A binder aimed at a patch of helix and loop, where exposed hydrophobic side chains sit among basic residues and backbone polar groups, has to cover the greasy surface without stranding a charge or a hydrogen-bonding partner. That was the problem posed to a nanobody by this site on a cytochrome c domain-containing protein from Bacteroidota. All structures here were computed, and every verdict on binding came from scoring those modelled interfaces, not from measurement.

Target sequence, possibly a single domain of the protein: MRFIIIVLCGILIFSSCRNKSKQKNDTVSDNMFMAEVSRVYGFKCAICHGKEGVSVIKTAPNLTESQMTLEERIAIIKYGKTSMPPQKDVLDAKTIKGLALYIERFK

Starting nanobody: QVQLVESGGGLVQAGGSLRLSCAASGYTSSIFGVGWFRQAPGKEREGVAAMEWIGGYALYADSVKGRFTISRDKGKNTVYLQMDSLKPEDTATYYCAALPDLGGGDFDWHWGQGTQVTVSS

Structure prediction before any mutation:
Amino acid sequence: MRFIIIVLCGILIFSSCRNKSKQKNDTVSDNMFMAEVSRVYGFKCAICHGKEGVSVIKTAPNLTESQMTLEERIAIIKYGKTSMPPQKDVLDAKTIKGLALYIERFK
Amino acid sequence: QVQLVESGGGLVQAGGSLRLSCAASGYTSSIFGVGWFRQAPGKEREGVAAMEWIGGYALYADSVKGRFTISRDKGKNTVYLQMDSLKPEDTATYYCAALPDLGGGDFDWHWGQGTQVTVSS
């Protein structure tokens, strides 16, 4: 009887802690992911498109003026276009989608 | 702080060549990319060439494509611009630039002092 009650209380405490930790870890993980996406933009994109999407070299278009849908932007990043190199073989799909969402902020 | 020092500018006849060098020092963080910019009197500064630091992918302004080549030596922290088939229109002050990782998703171009290139007809 006494051991069963102690185990039940322990399970409830652990369940509550896990839920809070899971929510906190998800929020921290999302913030860390978007920080990594910003760094990848700097590393892969900003040398041509600029910190805020205003092109450094006129060969690269201004991202501030883009009319692309999210899906179109993902495809351009994946497969490249003209002078823009493809990223599908060097970045995973989650990161490419993150870049497409990151670039939306420049509009 | 990051310091960039250009060298190799000068006076050259049209059709000639120059090689610009840029020594980078004071980096405490990684570099995302490097580039060369130029500004002629009365004109806006324009990007001439840019390159990924690690991967080495390069992009050029249409006006210099096929005549100019950006390169780097990662071991020496040095950036180069080989300029061939020079034209009077290439006359400008040339600036080396680097794009360091400033941390926290922050990054911005840092420029050198510039070196003069004059192409006579």
């Amino acid at each position: 009887m006494r051991f069963i009650i102690i185990v039940l209380c322990g399970i409830l405490i652990f369940s509550s802690c896990r839920n809070k930790s899971k929510q906190k870890n998800d929020t921290v993980s999302d913030n860390m992911f978007m920080a990594e996406v910003s760094r990848v933009y700097g590393f892969k994109c900003a040398i041509c498109h600029g910190k805020e999407g205003v092109s450094v070299i006129k060969t690269a278009p201004n991202l501030t003026e883009s009319q692309m849908t999210l899906e179109e932007r993902i495809a351009i990043i994946k497969y490249g276009k003209t002078s823009m190199p493809p990223q599908k073989d060097v970045l995973d799909a989650k990161t490419i989608k993150g870049l497409a969402l990151y670039i939306e902020r420049f509009k | 702080q990051v310091q960039l020092v250009e060298s190799g500018g000068g006076l050259v006849q049209a059709g000639g060549s120059l090689r610009l060098s840029c020594a980078a020092s004071g980096y405490t963080s990684s570099i995302f990319g490097v580039g060369w910019f130029r500004q002629a009197p009365g004109k806006e500064r324009e990007g001439v060439a840019a390159m990924e630091w690690i991967g080495g992918y390069a992009l050029y302004a249409d006006s210099v494509k096929g005549r100019f080549t950006i390169s780097r030596d990662k071991g020496k922290n040095t950036v180069y611009l080989q300029m061939d088939s020079l034209k009077p229109e290439d006359t400008a002050t040339y600036y080396c630039a680097a794009l360091p990782d400033l941390g926290g998703g922050d990054f911005d171009w840092h420029w050198g002092q510039g070196t003069q290139v004059t192409v006579s007809s």

Residues were numbered sequentially along each chain, not by an antibody scheme. In each round a script made one swap in the nanobody, and the variant was compared with the incumbent, the best design so far.

Round 1 tried p.Trp109Arg in CDR3, which was expected to reduce affinity sharply. The tryptophan had rested against target Ile47 and Val56, and with arginine the complex could not be modelled with confidence. A charged, flexible chain was presumably a poor substitute for a broad ring over those aliphatic side chains, though no reliable pose was available to check this. The starting design remained the incumbent.

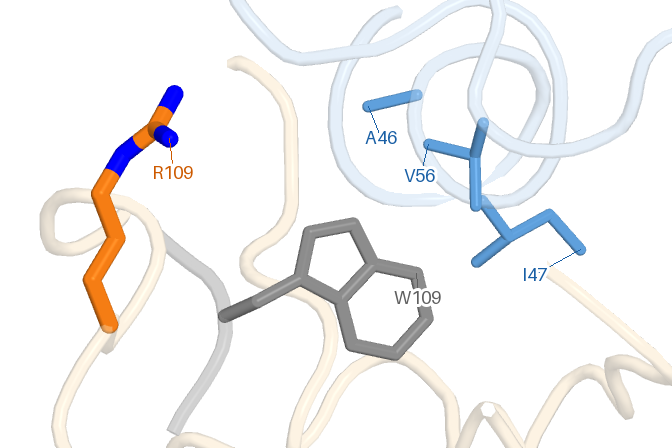
The p.Trp109Arg variant laid onto the earlier design's pose, with the old side chain gray, the new one orange, and target Ala46, Ile47 and Val56 blue. Dashes in these pictures mark polar contacts in a single prediction; the description keeps to bonds found in a majority of the models.

With p.Asp106Glu, also in CDR3, predicted binding was essentially unchanged. Aspartate had formed a salt bridge with target Lys51, whereas the longer glutamate only grazed it. That ion pair apparently contributed little, as is common where water competes for the charges. The swap was not kept.

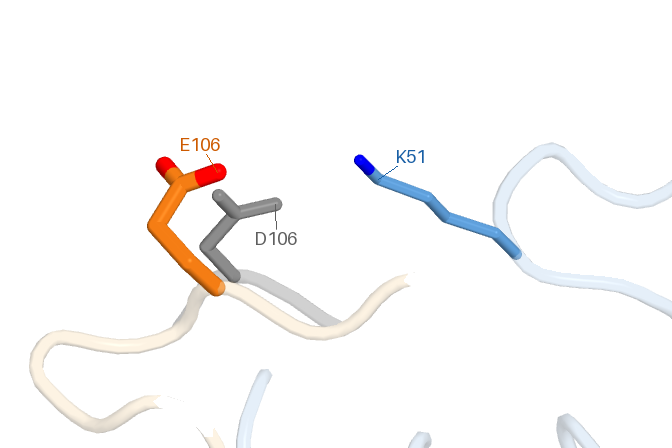
Close-up of p.Asp106Glu with target Lys51.

The CDR1 swap p.Gly35Asn was predicted to boost binding. Glycine had made no stable contact, but asparagine formed a hydrogen bond to the backbone of target Ile47. The binder's Asp101 also packed against target Arg39, while its Glu52 came away from target Ile47. A small amide satisfying a backbone group was the likely source of the gain, and this variant became the incumbent.

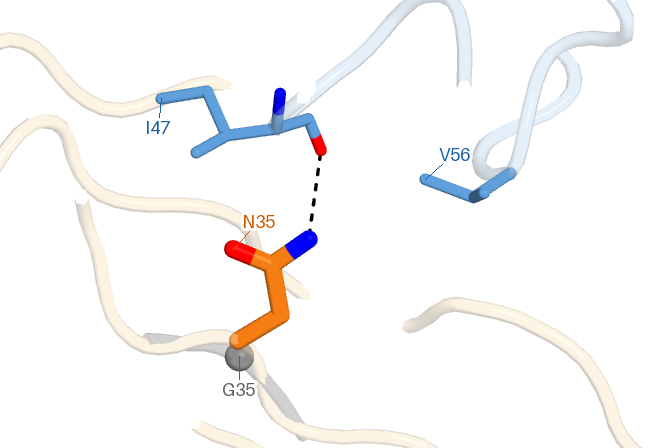
Close-up of p.Gly35Asn with target Ile47 and Val56.

Round 4 made p.Gly105Val in CDR3, and the variant was predicted to bind worse. The glycine's backbone hydrogen bond to target Ser38 dwindled to a faint touch, and the binder's Phe107 lost target Tyr41, although its Leu59 picked up target Ile57. Branched valine probably restricted the loop's shape or held it off the helix. Glycine stayed.

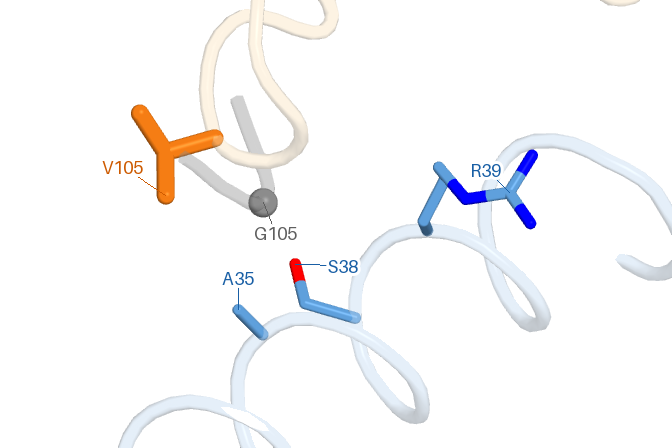
Close-up of p.Gly105Val with target Ala35, Ser38 and Arg39.

In CDR2, p.Tyr57Arg was predicted to diminish binding. Tyrosine had lain against target Pro85 and hydrogen bonded to the backbone of target Ser83; arginine kept only the proline contact. The binder's Ala50 and Glu52 moved onto target Ile47 without making up the difference. The missing bond, the missing ring or the added charge could each have been responsible. The swap was dropped.

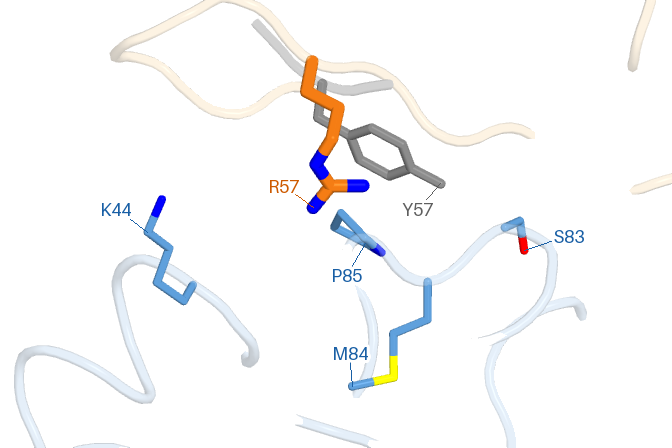
Close-up of p.Tyr57Arg with target Lys44, Ser83, Met84 and Pro85.

Round 6 introduced p.Phe32Met in CDR1, which was expected to enhance affinity. Methionine covered the same target residues as phenylalanine, namely Arg39, Gly42 and Phe43, and the binder's Asp101 now reached target Phe43 as well. A flexible hydrophobic chain may have fitted this helix face more closely than a rigid ring, although the contacts themselves hardly changed. Met32 joined Asn35 in the new incumbent.

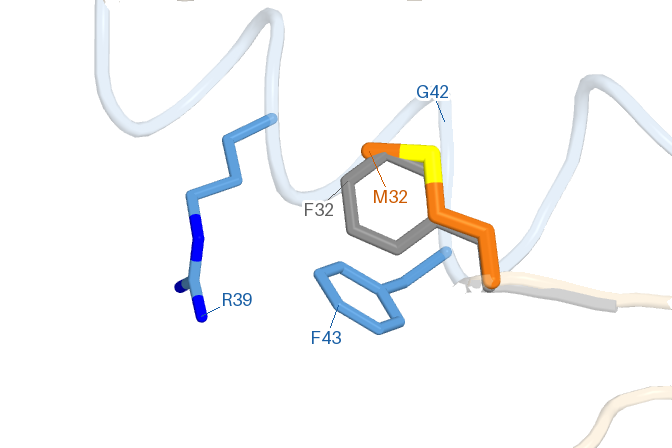
Close-up of p.Phe32Met with target Arg39, Gly42 and Phe43.

The CDR3 swap p.Asp106Arg was predicted to be very harmful. The salt bridge to target Lys51 disappeared, and arginine found no lasting partner. Despite some new packing elsewhere, the binder's Asp101 lost its salt bridge to target Arg39 and its contact with Phe43, and the binder's Leu99 left target Ala46. Since glutamate had loosened the Lys51 pairing at no cost, repulsion from the new positive charge was the likelier cause. Aspartate was retained.

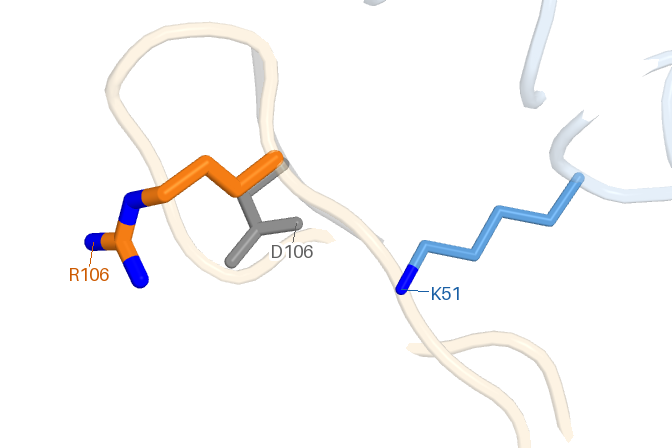
Close-up of p.Asp106Arg with target Lys51.

Round 8 returned to CDR2 with p.Tyr57Phe, which was predicted to be harmless. Removing the hydroxyl removed the hydrogen bond to target Ser83, but the ring still sat on target Pro85. The bond therefore looked dispensable, and arginine's earlier penalty more probably reflected its charge or its lack of an aromatic face. With nothing gained, tyrosine stayed.

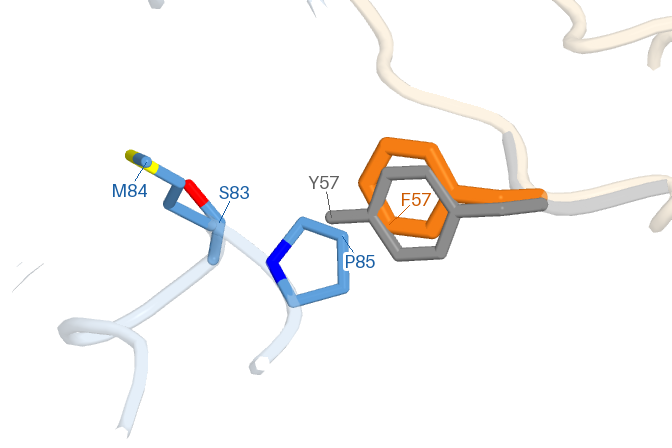
Close-up of p.Tyr57Phe with target Ser83, Met84 and Pro85.

Predicted binding was about the same after p.Glu52Gln in CDR2. Glutamate's salt bridge with target Lys44 gave way to a hydrogen bond from glutamine to the backbone of target Phe43. One polar interaction seemed to stand in for the other, so a negative charge was not required here. The incumbent stood.

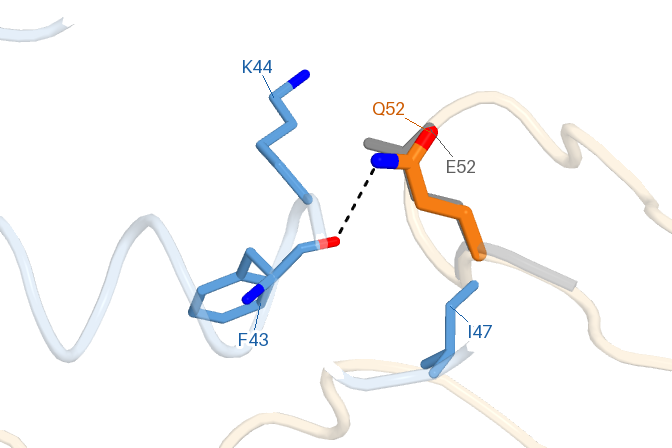
Close-up of p.Glu52Gln with target Phe43, Lys44 and Ile47.

Round 10 tested p.Leu59Thr in CDR2, and predicted binding was reduced. Leucine had spanned the target's Cys48 and Thr59, while the shorter threonine reached only Cys48. Elsewhere, the binder's Glu52 gained packing on target Lys44 and its Asp101 lost target Phe43. This stretch of target loop appeared to favor leucine's longer nonpolar reach, and the swap was discarded.

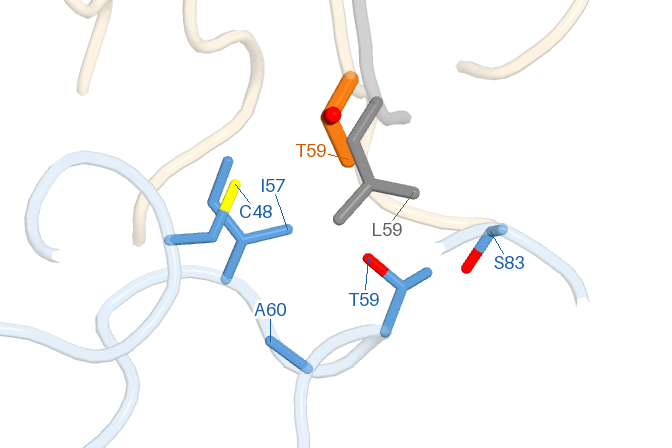
Close-up of p.Leu59Thr with target Cys48, Ile57, Thr59, Ala60 and Ser83.

The variant carrying p.Tyr57Lys in CDR2 was predicted to bind far worse. Lysine held neither target Ser83 nor Pro85, and farther off the binder's Met32 lost target Arg39 and its Asp101 lost target Phe43. The series suggested that covering the proline mattered: phenylalanine did it as well as tyrosine, arginine's flat guanidinium perhaps managed it in part, and lysine did not. Tyrosine was kept.

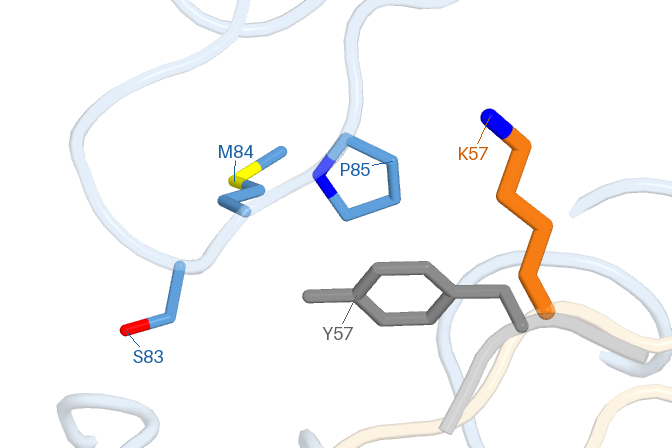
Close-up of p.Tyr57Lys with target Ser83, Met84 and Pro85.

In round 12, p.Pro100Val in CDR3 was predicted to be helpful. Neither residue made steady contact with the target, but the binder's adjacent Leu99 gained packing on target Gly42 and Ile47, while its Asp101 lost target Phe43. The benefit was probably indirect, with release from proline's ring letting the loop seat its leucine better. The incumbent now carried Met32, Asn35 and Val100.

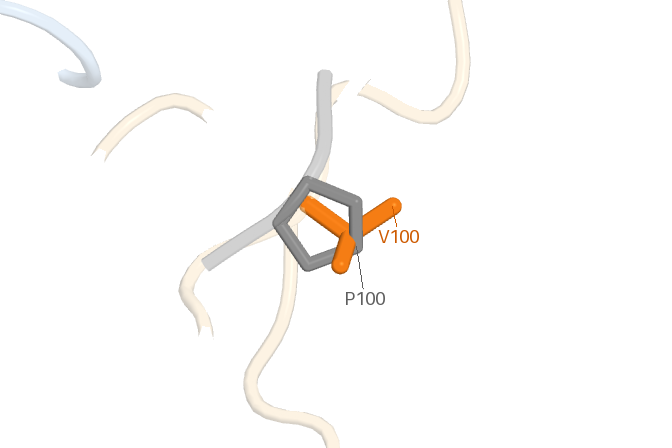
Close-up of p.Pro100Val, with no target residue near enough to be drawn.

Another CDR3 swap, p.Phe107Ser, was expected to reduce affinity. Phenylalanine had nestled against target Tyr41, Gly42, Ala46 and Lys51, and serine preserved only the backbone hydrogen bond to Lys51. That lysine switched its salt bridge from the binder's Asp106 to Asp108 and gained contact with the binder's Leu99. The rearrangement apparently could not replace the ring's packing, and phenylalanine remained.

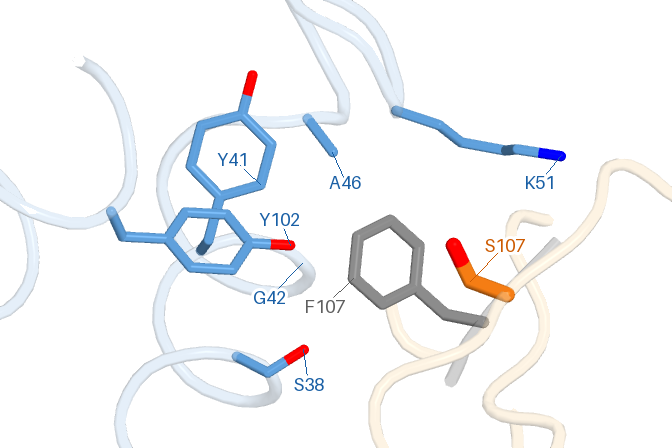
Close-up of p.Phe107Ser with target Tyr41, Gly42, Ala46 and Lys51.

Round 14 made p.Asp101Leu in CDR3 and left predicted binding much as it was. Leucine still leaned on target Arg39 but could not form aspartate's salt bridge. Arginine offers a hydrocarbon stem as well as a charged tip, so nonpolar contact may have compensated. The swap was not adopted.

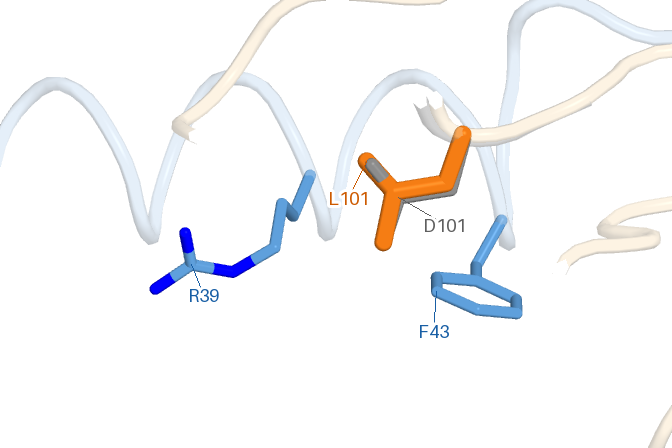
Close-up of p.Asp101Leu with target Arg39 and Phe43.

The CDR1 swap p.Ile31Lys was predicted to be harmless. Isoleucine and lysine alike only brushed target Phe43. At the rim of the interface the new charge could presumably stay in water, neither helping nor hindering, and isoleucine was left in place.

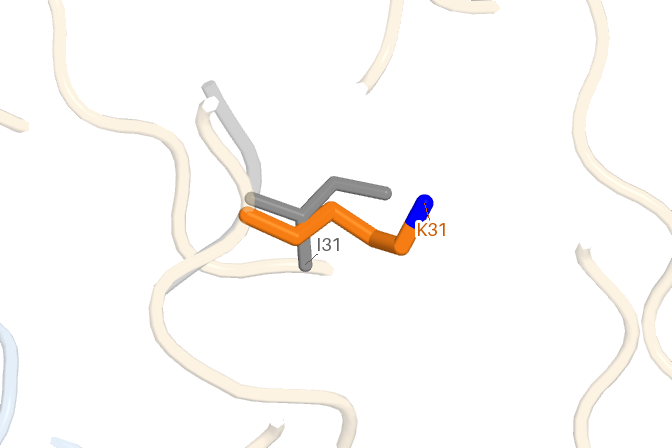
Close-up of p.Ile31Lys, with no target residue near enough to be drawn.

For p.Ile54Leu in CDR2, predicted binding was effectively unchanged. Both isomers packed against target Phe43, which suggested that the aromatic ring accepted an aliphatic partner regardless of where it branched. The incumbent held.

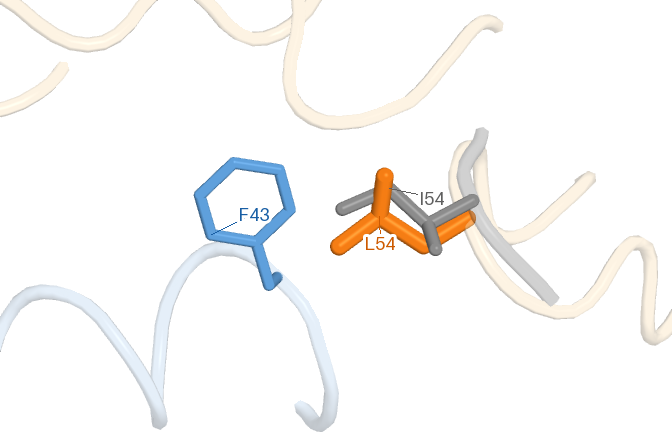
Close-up of p.Ile54Leu with target Phe43.

Round 17 tried p.Phe107Leu in CDR3, which was predicted to diminish binding greatly. Leucine kept target Gly42 and the backbone bond to Lys51, but gave up packing on Tyr41, Ala46 and Lys51. The lysine again traded the binder's Asp106 for Asp108, and the binder's Trp109 slipped off target Val56. Hydrophobicity alone seemed insufficient where a flat ring had fitted, though the contacts did not clearly explain why leucine fared worse than serine. The swap was rejected.

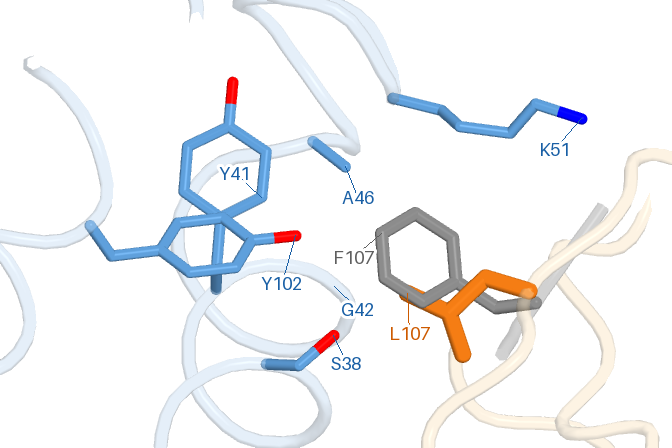
Close-up of p.Phe107Leu with target Tyr41, Gly42, Ala46 and Lys51.

With p.Asp106Gly in CDR3, the design was predicted to bind about as well as before. Glycine made no persistent contact, and the binder's Phe107 lost its backbone bond to target Lys51, but the binder's Asp108 took over the salt bridge. Position 106 thus seemed to tolerate losing its acid, at least with another nearby, while disfavoring a positive charge. Aspartate stayed.

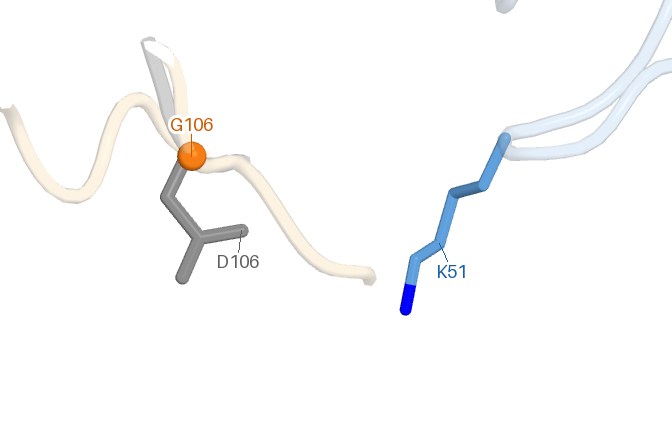
Close-up of p.Asp106Gly with target Lys51.

The best design overall combined p.Gly35Asn, p.Phe32Met and p.Pro100Val. It had a confidently modelled interface and was predicted to bind far better than the starting nanobody.

Final sequence: QVQLVESGGGLVQAGGSLRLSCAASGYTSSIMGVNWFRQAPGKEREGVAAMEWIGGYALYADSVKGRFTISRDKGKNTVYLQMDSLKPEDTATYYCAALVDLGGGDFDWHWGQGTQVTVSS

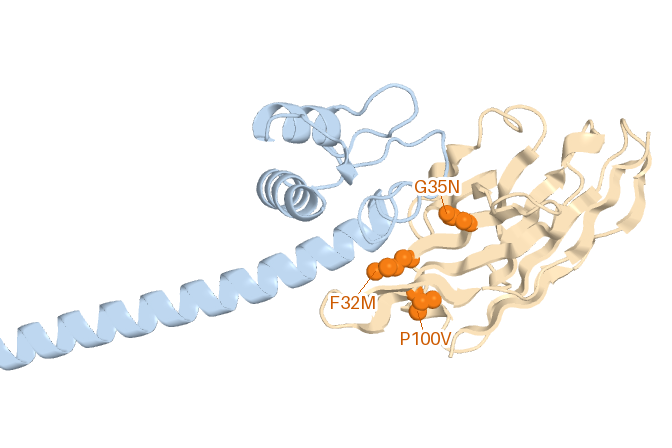
The whole final complex, with the target pale blue, the binder pale orange, and side chains that differ from the start as orange spheres.

The predictions favored an interface carried by well-fitted nonpolar side chains. Aromatic rings were preferred at binder position 107, against target Tyr41, Gly42, Ala46 and Lys51; at 109, over target Ile47 and Val56; and at 57, on target Pro85. Leucine suited position 59 beside target Cys48, methionine suited 32 on the helix around target Gly42, and either isoleucine or leucine served at 54. Asparagine at 35 supplied a useful bond to the target backbone, while glycine at 105 and valine at 100 appeared to let CDR3 lie close.

The salt bridges from binder positions 52, 101 and 106 could each be given up singly without predicted cost. What the models advised against was a positive charge at 57, 106 or 109, a smaller side chain at 59 or 107, and branched bulk at 105.